Exploring a nanobody interface with a Klebsiella glucuronosyltransferase

The target is a putative glucuronosyltransferase from Klebsiella pneumoniae, possibly just one domain of the protein. The binding site spans helices carrying K52, K76 and D79 and a strand running through Y61, L62 and K63.

Target sequence: MSTPLVSVILPAFNAEMFLRESISSILNQSLKNIELVIINDGSTDSTEDIIKSFSDNRIVYLKNTINLGIIKTLNKGIDNAKGKYIARMDADDISMAK

Starting nanobody: QVQLVESGGGVVQPGRSLRLSCAASGSTSNIVTMGWYRQAPGKQRELVASIRTGDGSTNYADSVKGRFTISRDNSKNTMYLQMNSLKPEDTAVYYCYADVRDRTPSGRTIEIGYWGQGTQVTVSS

This is the structural model for those sequences.
Amino acid sequence: MSTPLVSVILPAFNAEMFLRESISSILNQSLKNIELVIINDGSTDSTEDIIKSFSDNRIVYLKNTINLGIIKTLNKGIDNAKGKYIARMDADDISMAK
Amino acid sequence: QVQLVESGGGVVQPGRSLRLSCAASGSTSNIVTMGWYRQAPGKQRELVASIRTGDGSTNYADSVKGRFTISRDNSKNTMYLQMNSLKPEDTAVYYCYADVRDRTPSGRTIEIGYWGQGTQVTVSS
Repeated sequence: MSTPLVSVILPAFNAEMFLRESISSILNQSLKNIELVIINDGSTDSTEDIIKSFSDNRIVYLKNTINLGIIKTLNKGIDNAKGKYIARMDADDISMAK
Repeated sequence: QVQLVESGGGVVQPGRSLRLSCAASGSTSNIVTMGWYRQAPGKQRELVASIRTGDGSTNYADSVKGRFTISRDNSKNTMYLQMNSLKPEDTAVYYCYADVRDRTPSGRTIEIGYWGQGTQVTVSS
């Protein structure tokens, strides 16, 4: 697999309500040379099942065994990223907190 | 880093059986869960069965309970899915999956998911 141009870092915690749409939107954008690094931060809902339902090979799935919080989770995603550039998926975790 | 290679897919008639295999290679001692997922045309990929390496506990999707059996041969690092009483709705690409305990480059503990390339199972008369 060639080196992706952009690593999109997507932390997820109990995101079952919106995560499918978020993943779909990232994978369907015009820039195709990406990796999507999704980090499941110890979710207890359908978040993992949703992530694994996508068969796109650009997805890199990471998980924490327990919830560690957004900062530590983002750092693990960035640390694992292979792209020339890093993009953060903002604020969709806010829907889980509201 | 782990590589997974599926085999055993094919075309069979309803009511027949198939056995899928998934050979794991690489850093296999840190695999914590292995499993099978499937994706039918136009549908989302779904869990079929999983097995934990530690205690051997299994989990099955309701649609396959009593017909499919997941098992693992530790000596060969190979996982199997015995699929009996196959139905047309079992038609899908079947993917092997593994969760592997590992560390990030900076040394942080993480679990990483790995996928096989998929093997086609077609059940038709």

Residues are numbered sequentially along each chain, not by an antibody scheme. The nanobody's framework meets the target around K52 to S55, while its CDR3 loop follows the strand and reaches K76 and D79. Each mutant is built on, and compared with, the best design so far, called the parent sequence. Every structure here, and every gain, loss or tie, is a computed estimate rather than a measurement.

The first mutant changes T to S at position 104 and S to T at position 106, both hydrogen-bonded to the target's D79. Predicted binding is much weaker, and no reliable pose emerges. Even moving a methyl group may disturb this turn, though the two mutations cannot be separated.

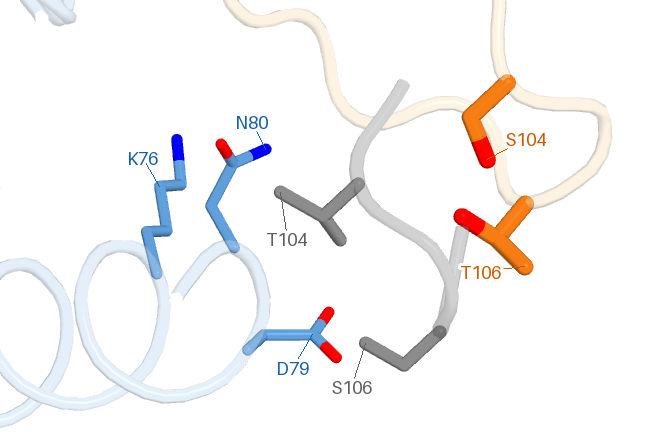
T to S at 104 and S to T at 106, overlaid on the parent's pose near K76, D79 and N80, with old side chains gray, new ones orange and target residues blue. Throughout, dashed lines are the polar contacts of just the one model drawn; the text goes by what most predictions agree on, which may be fewer bonds.

Next comes R to T at position 108, where arginine lies against the target's K76 and forms a salt bridge with D79. This is predicted to boost binding, and the mutant becomes the parent sequence. Threonine only grazes K76. Removing a positive charge beside that lysine may be worth more than the salt bridge.

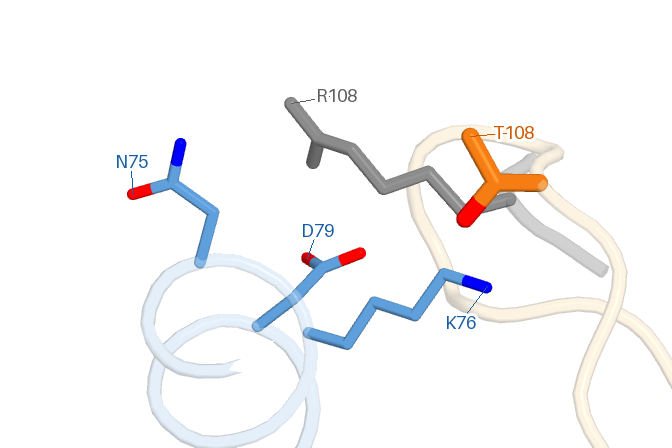
R to T at 108, with the target's N75, K76 and D79.

G to L at position 113 replaces a glycine whose backbone hydrogen-bonds to that of the target's Y61. Predicted affinity is far lower, with no dependable model of the complex. A side chain here probably crowds the pairing between the backbones.

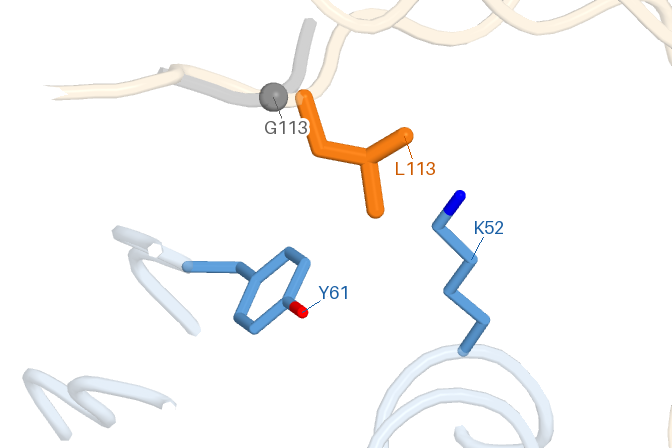
G to L at 113, with the target's K52 and Y61.

The next mutant combines T to S at position 33, in CDR1 and without steady target contact, with T to W at position 109, whose backbone bonds to the target's K76. Predicted binding is stronger, and both mutations are carried forward. The backbone bond persists and neither residue gains a partner, so the contacts do not explain the improvement.

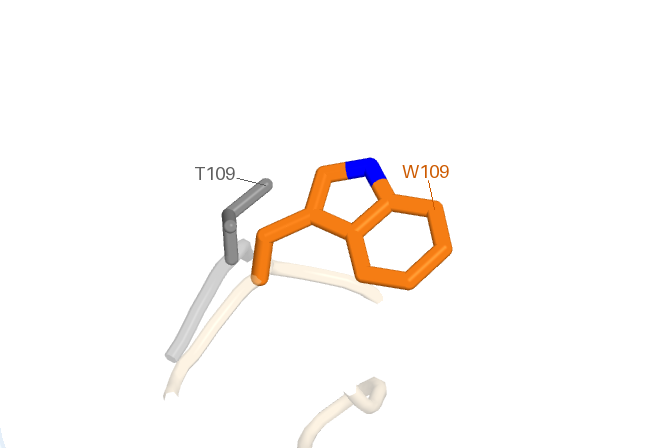
T to W at 109, with no target residue near enough to draw.

I to T at position 110 comes with E to N at position 111. The isoleucine rests on the target's L62 and K76, while the glutamate touches T65 and holds K63 through a backbone bond and a salt bridge. The pair is predicted to diminish binding sharply, leaving the pose uncertain. Lost hydrophobic bulk, lost charge or both could be responsible.

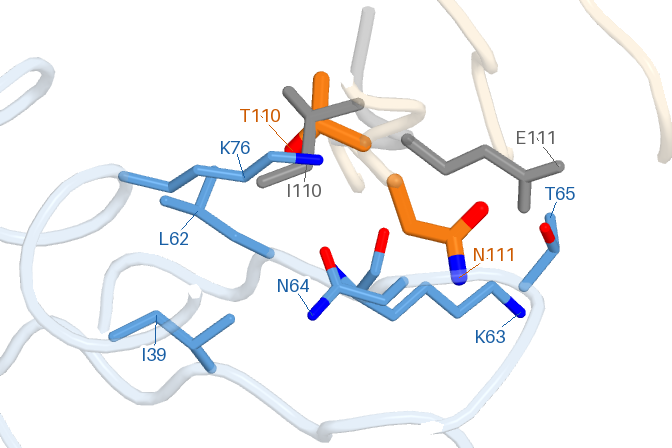
I to T at 110 and E to N at 111, overlaid on the parent's pose near the target's L62, K63, T65 and K76.

T to S at position 104, next to the target's D79, returns alongside I to W at position 112, which contacts the target's L62. Predicted affinity is much lower, and the nanobody cannot be placed reliably. Tryptophan may be too large, but serine at 104 is also a suspect.

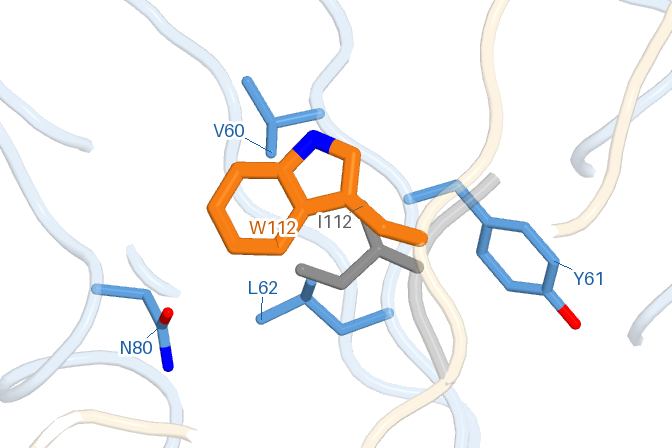
I to W at 112, with the target's Y61, L62 and N80.

Y to F at position 97 and P to V at position 105 alter residues that lean on the target's K52 and D79, respectively. Predicted binding is far weaker, without a trustworthy pose. Proline may brace the turn, although the missing tyrosine hydroxyl could matter too.

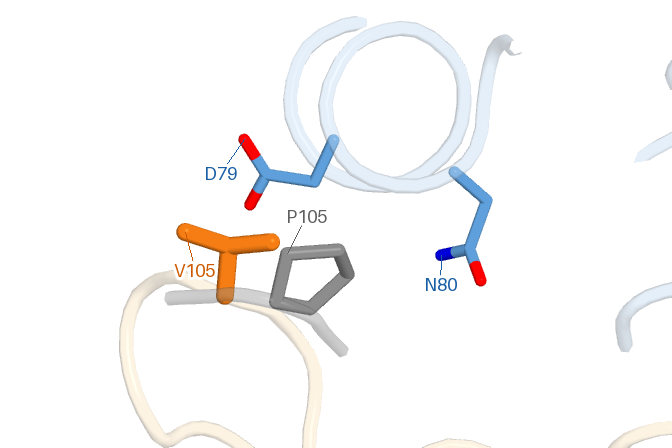
P to V at 105, with the target's D79 and N80.

Another mutant makes S to R at position 106, a hydrogen-bond partner of the target's D79, and T to Y at position 108, which brushes the target's K76. Predicted affinity is essentially unchanged, so the parent sequence stays. Arginine keeps the backbone bond and adds a salt bridge to D79, and tyrosine settles against the target's N75 and K76. The cost of ordering larger side chains may offset these contacts.

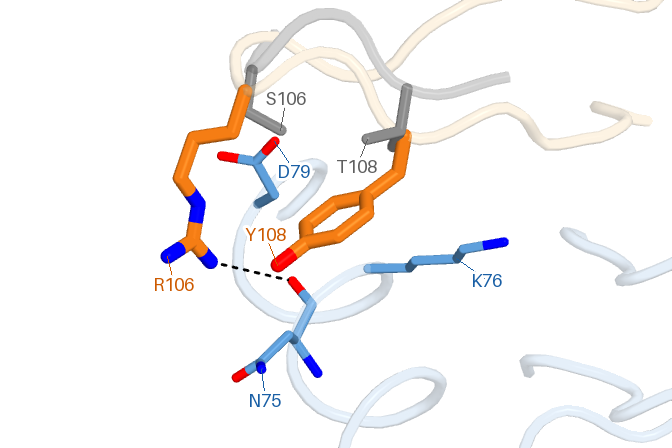
S to R at 106 and T to Y at 108, with the target's N75, K76 and D79.

Y to F at position 97, against the target's K52, is now paired with S to T at position 106, bonded to the target's D79. Together they are predicted to diminish binding greatly. Yet phenylalanine touches the target's K52 and Y61, threonine keeps the bonds to D79, and the nanobody's D99 gains a salt bridge to K52. The contacts leave this loss unexplained.

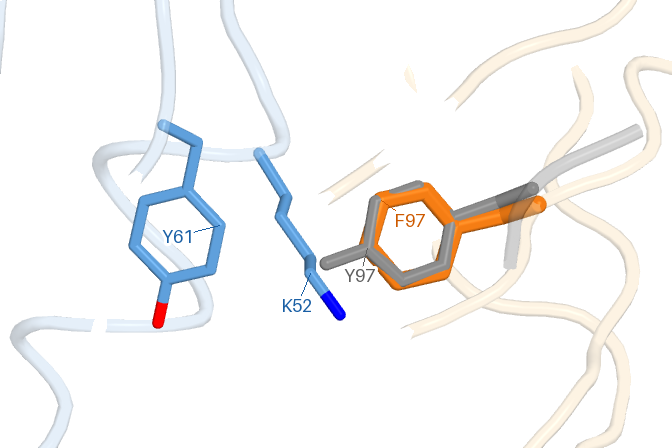
Y to F at 97, with the target's K52 and Y61.

Then come T to D at position 108, in light contact with the target's K76, and E to D at position 111, which engages the target's K63 and T65. Predicted affinity is higher, making this the new parent sequence. D108 sits against K76, and D111 keeps its backbone bond and packing with K63 but loses the salt bridge and the T65 contact. Added negative charge near the lysines plausibly helps, though neither mutation is tested alone.

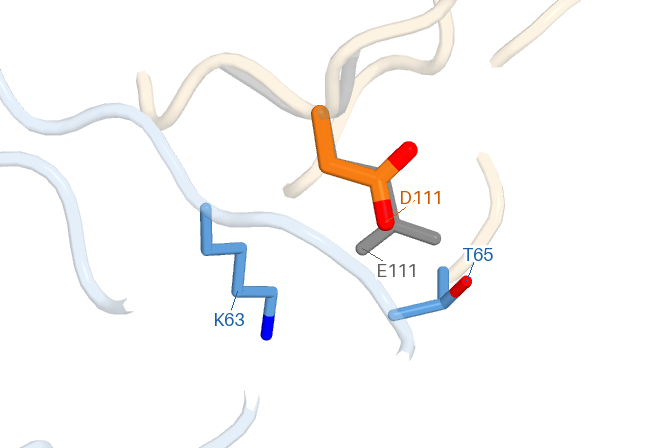
E to D at 111, with the target's K63 and T65.

R to K at position 101, which skims the target's T65, is combined with D to F at position 108, against the target's K76. Predicted binding is much weaker, and no clear pose forms. Losing the acid may hurt, but an earlier mutant accommodated tyrosine at 108, so the arginine might have a role in shaping the loop.

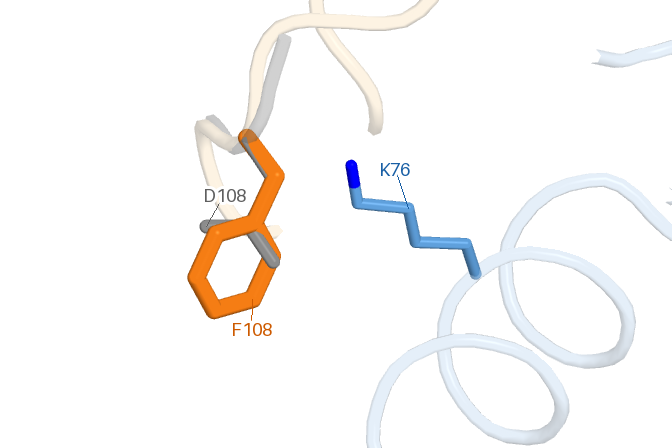
D to F at 108, with the target's K76.

I to E at position 110 and D to E at position 111 change residues that cover the target's L62, K63 and K76 and pair with the K63 backbone, respectively. Predicted affinity is far lower, and the binding mode is unresolved. Earlier parents carried E111, so a charge pressed against the target's leucine by E110 is the likelier cause.

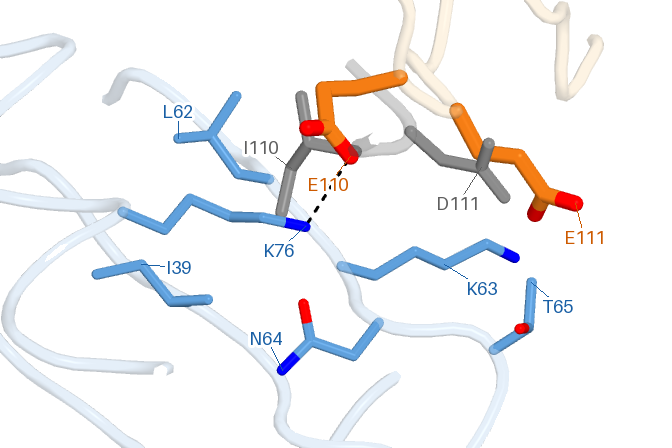
I to E at 110 and D to E at 111, with the target's L62, K63, T65 and K76.

D to S at position 108, beside the target's K76, accompanies G to D at position 113, backbone-paired with the target's Y61. The mutant is predicted to diminish binding severely and yields no credible pose. Since threonine suited 108 and leucine alone was damaging at 113, replacing the glycine is probably the larger problem.

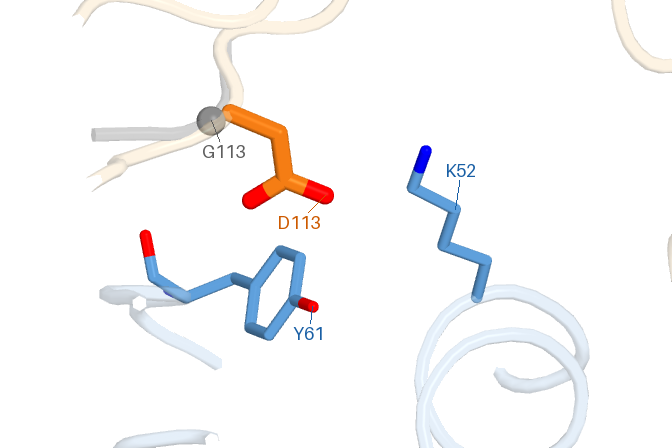
G to D at 113, overlaid on the parent's pose near the target's K52 and Y61.

S to Y at position 106, bonded to the target's D79, is tried with I to M at position 112, resting on the target's L62. Predicted binding is weaker. Methionine still meets L62, but tyrosine touches D79 without hydrogen bonding. The nanobody's T104 also loses its bond to D79, and its I110 leaves the target's K63, suggesting that the loop has shifted.

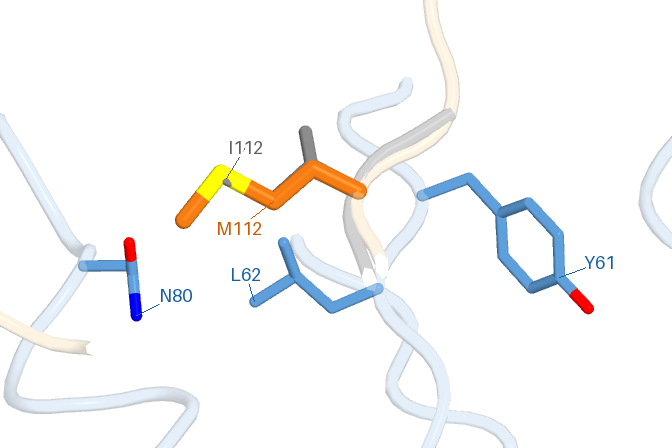
I to M at 112, with the target's Y61, L62 and N80.

P to F at position 105 removes the ring that lies on the target's D79. Predicted affinity is lower. Phenylalanine finds no steady contact, the nanobody's T104 and S106 backbone lose their bonds to D79, and its Y97 leaves the target's Y61. Proline likely holds its neighbors in position.

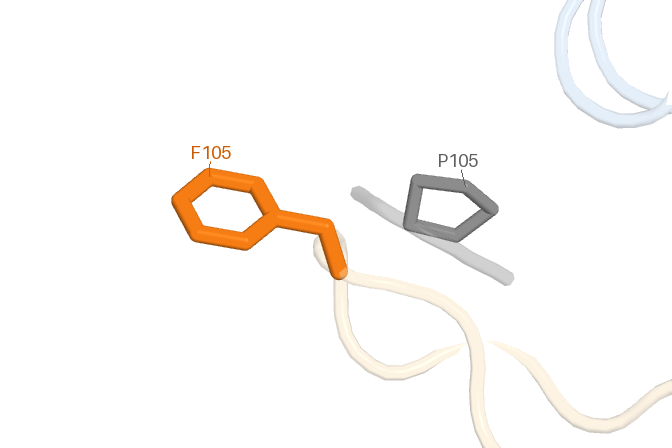
P to F at 105, with the old binder overlaid on the new pose and no target residue near enough to draw.

I to Q at position 110 replaces the side chain spanning the target's L62, K63 and K76. On its own, it is predicted to diminish binding drastically, and the pose becomes unreliable. As with threonine and glutamate, a polar group seems ill suited to a surface made of leucine and lysine hydrocarbon stems.

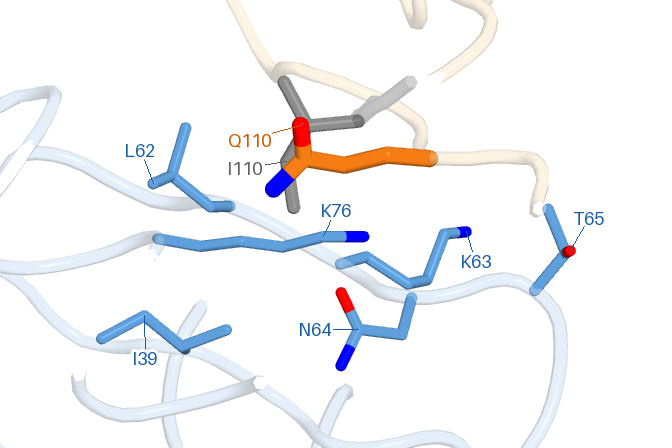
I to Q at 110, with the target's L62, K63 and K76.

The best design carries T to S at position 33, R to D at 108, T to W at 109 and E to D at 111. Its predicted binding is far stronger than the starting nanobody's, and its interface is modelled with confidence.

Final nanobody: QVQLVESGGGVVQPGRSLRLSCAASGSTSNIVSMGWYRQAPGKQRELVASIRTGDGSTNYADSVKGRFTISRDNSKNTMYLQMNSLKPEDTAVYYCYADVRDRTPSGDWIDIGYWGQGTQVTVSS

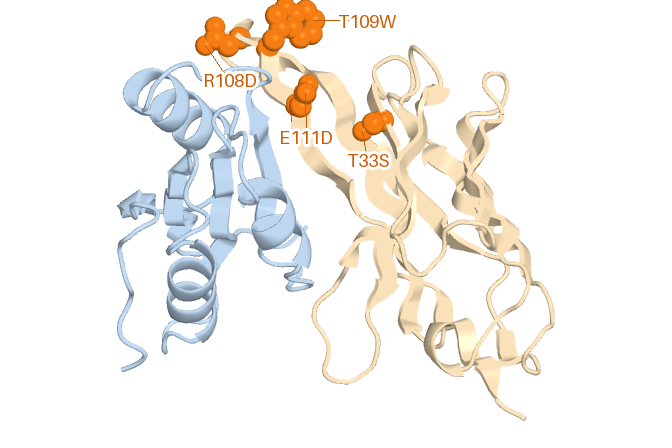
The final complex, with the target pale blue, the nanobody pale orange and mutated side chains as orange spheres.

The predictions favor a nanobody that lays CDR3 along the target's Y61 to K63 strand, with glycine at 113, a hydrophobic isoleucine at 110 and, less firmly, isoleucine at 112 and an acid at 111. Around the target's D79 they favor T104, P105 and a residue at 106 that keeps its hydrogen bonding. Beside the target's K76, they prefer threonine or aspartate at 108 to arginine. The nanobody's Y37, Y97 and W115 surround the target's K52, and its Q39, Q44 and R45 add hydrogen bonds, though of these only Y97 is varied. The clearest things to avoid are polar residues at 110, a side chain at 113 and loss of the proline at 105. Even conservative swaps at 97, 104 and 106 deserve caution, since every paired mutant containing them has much weaker predicted binding.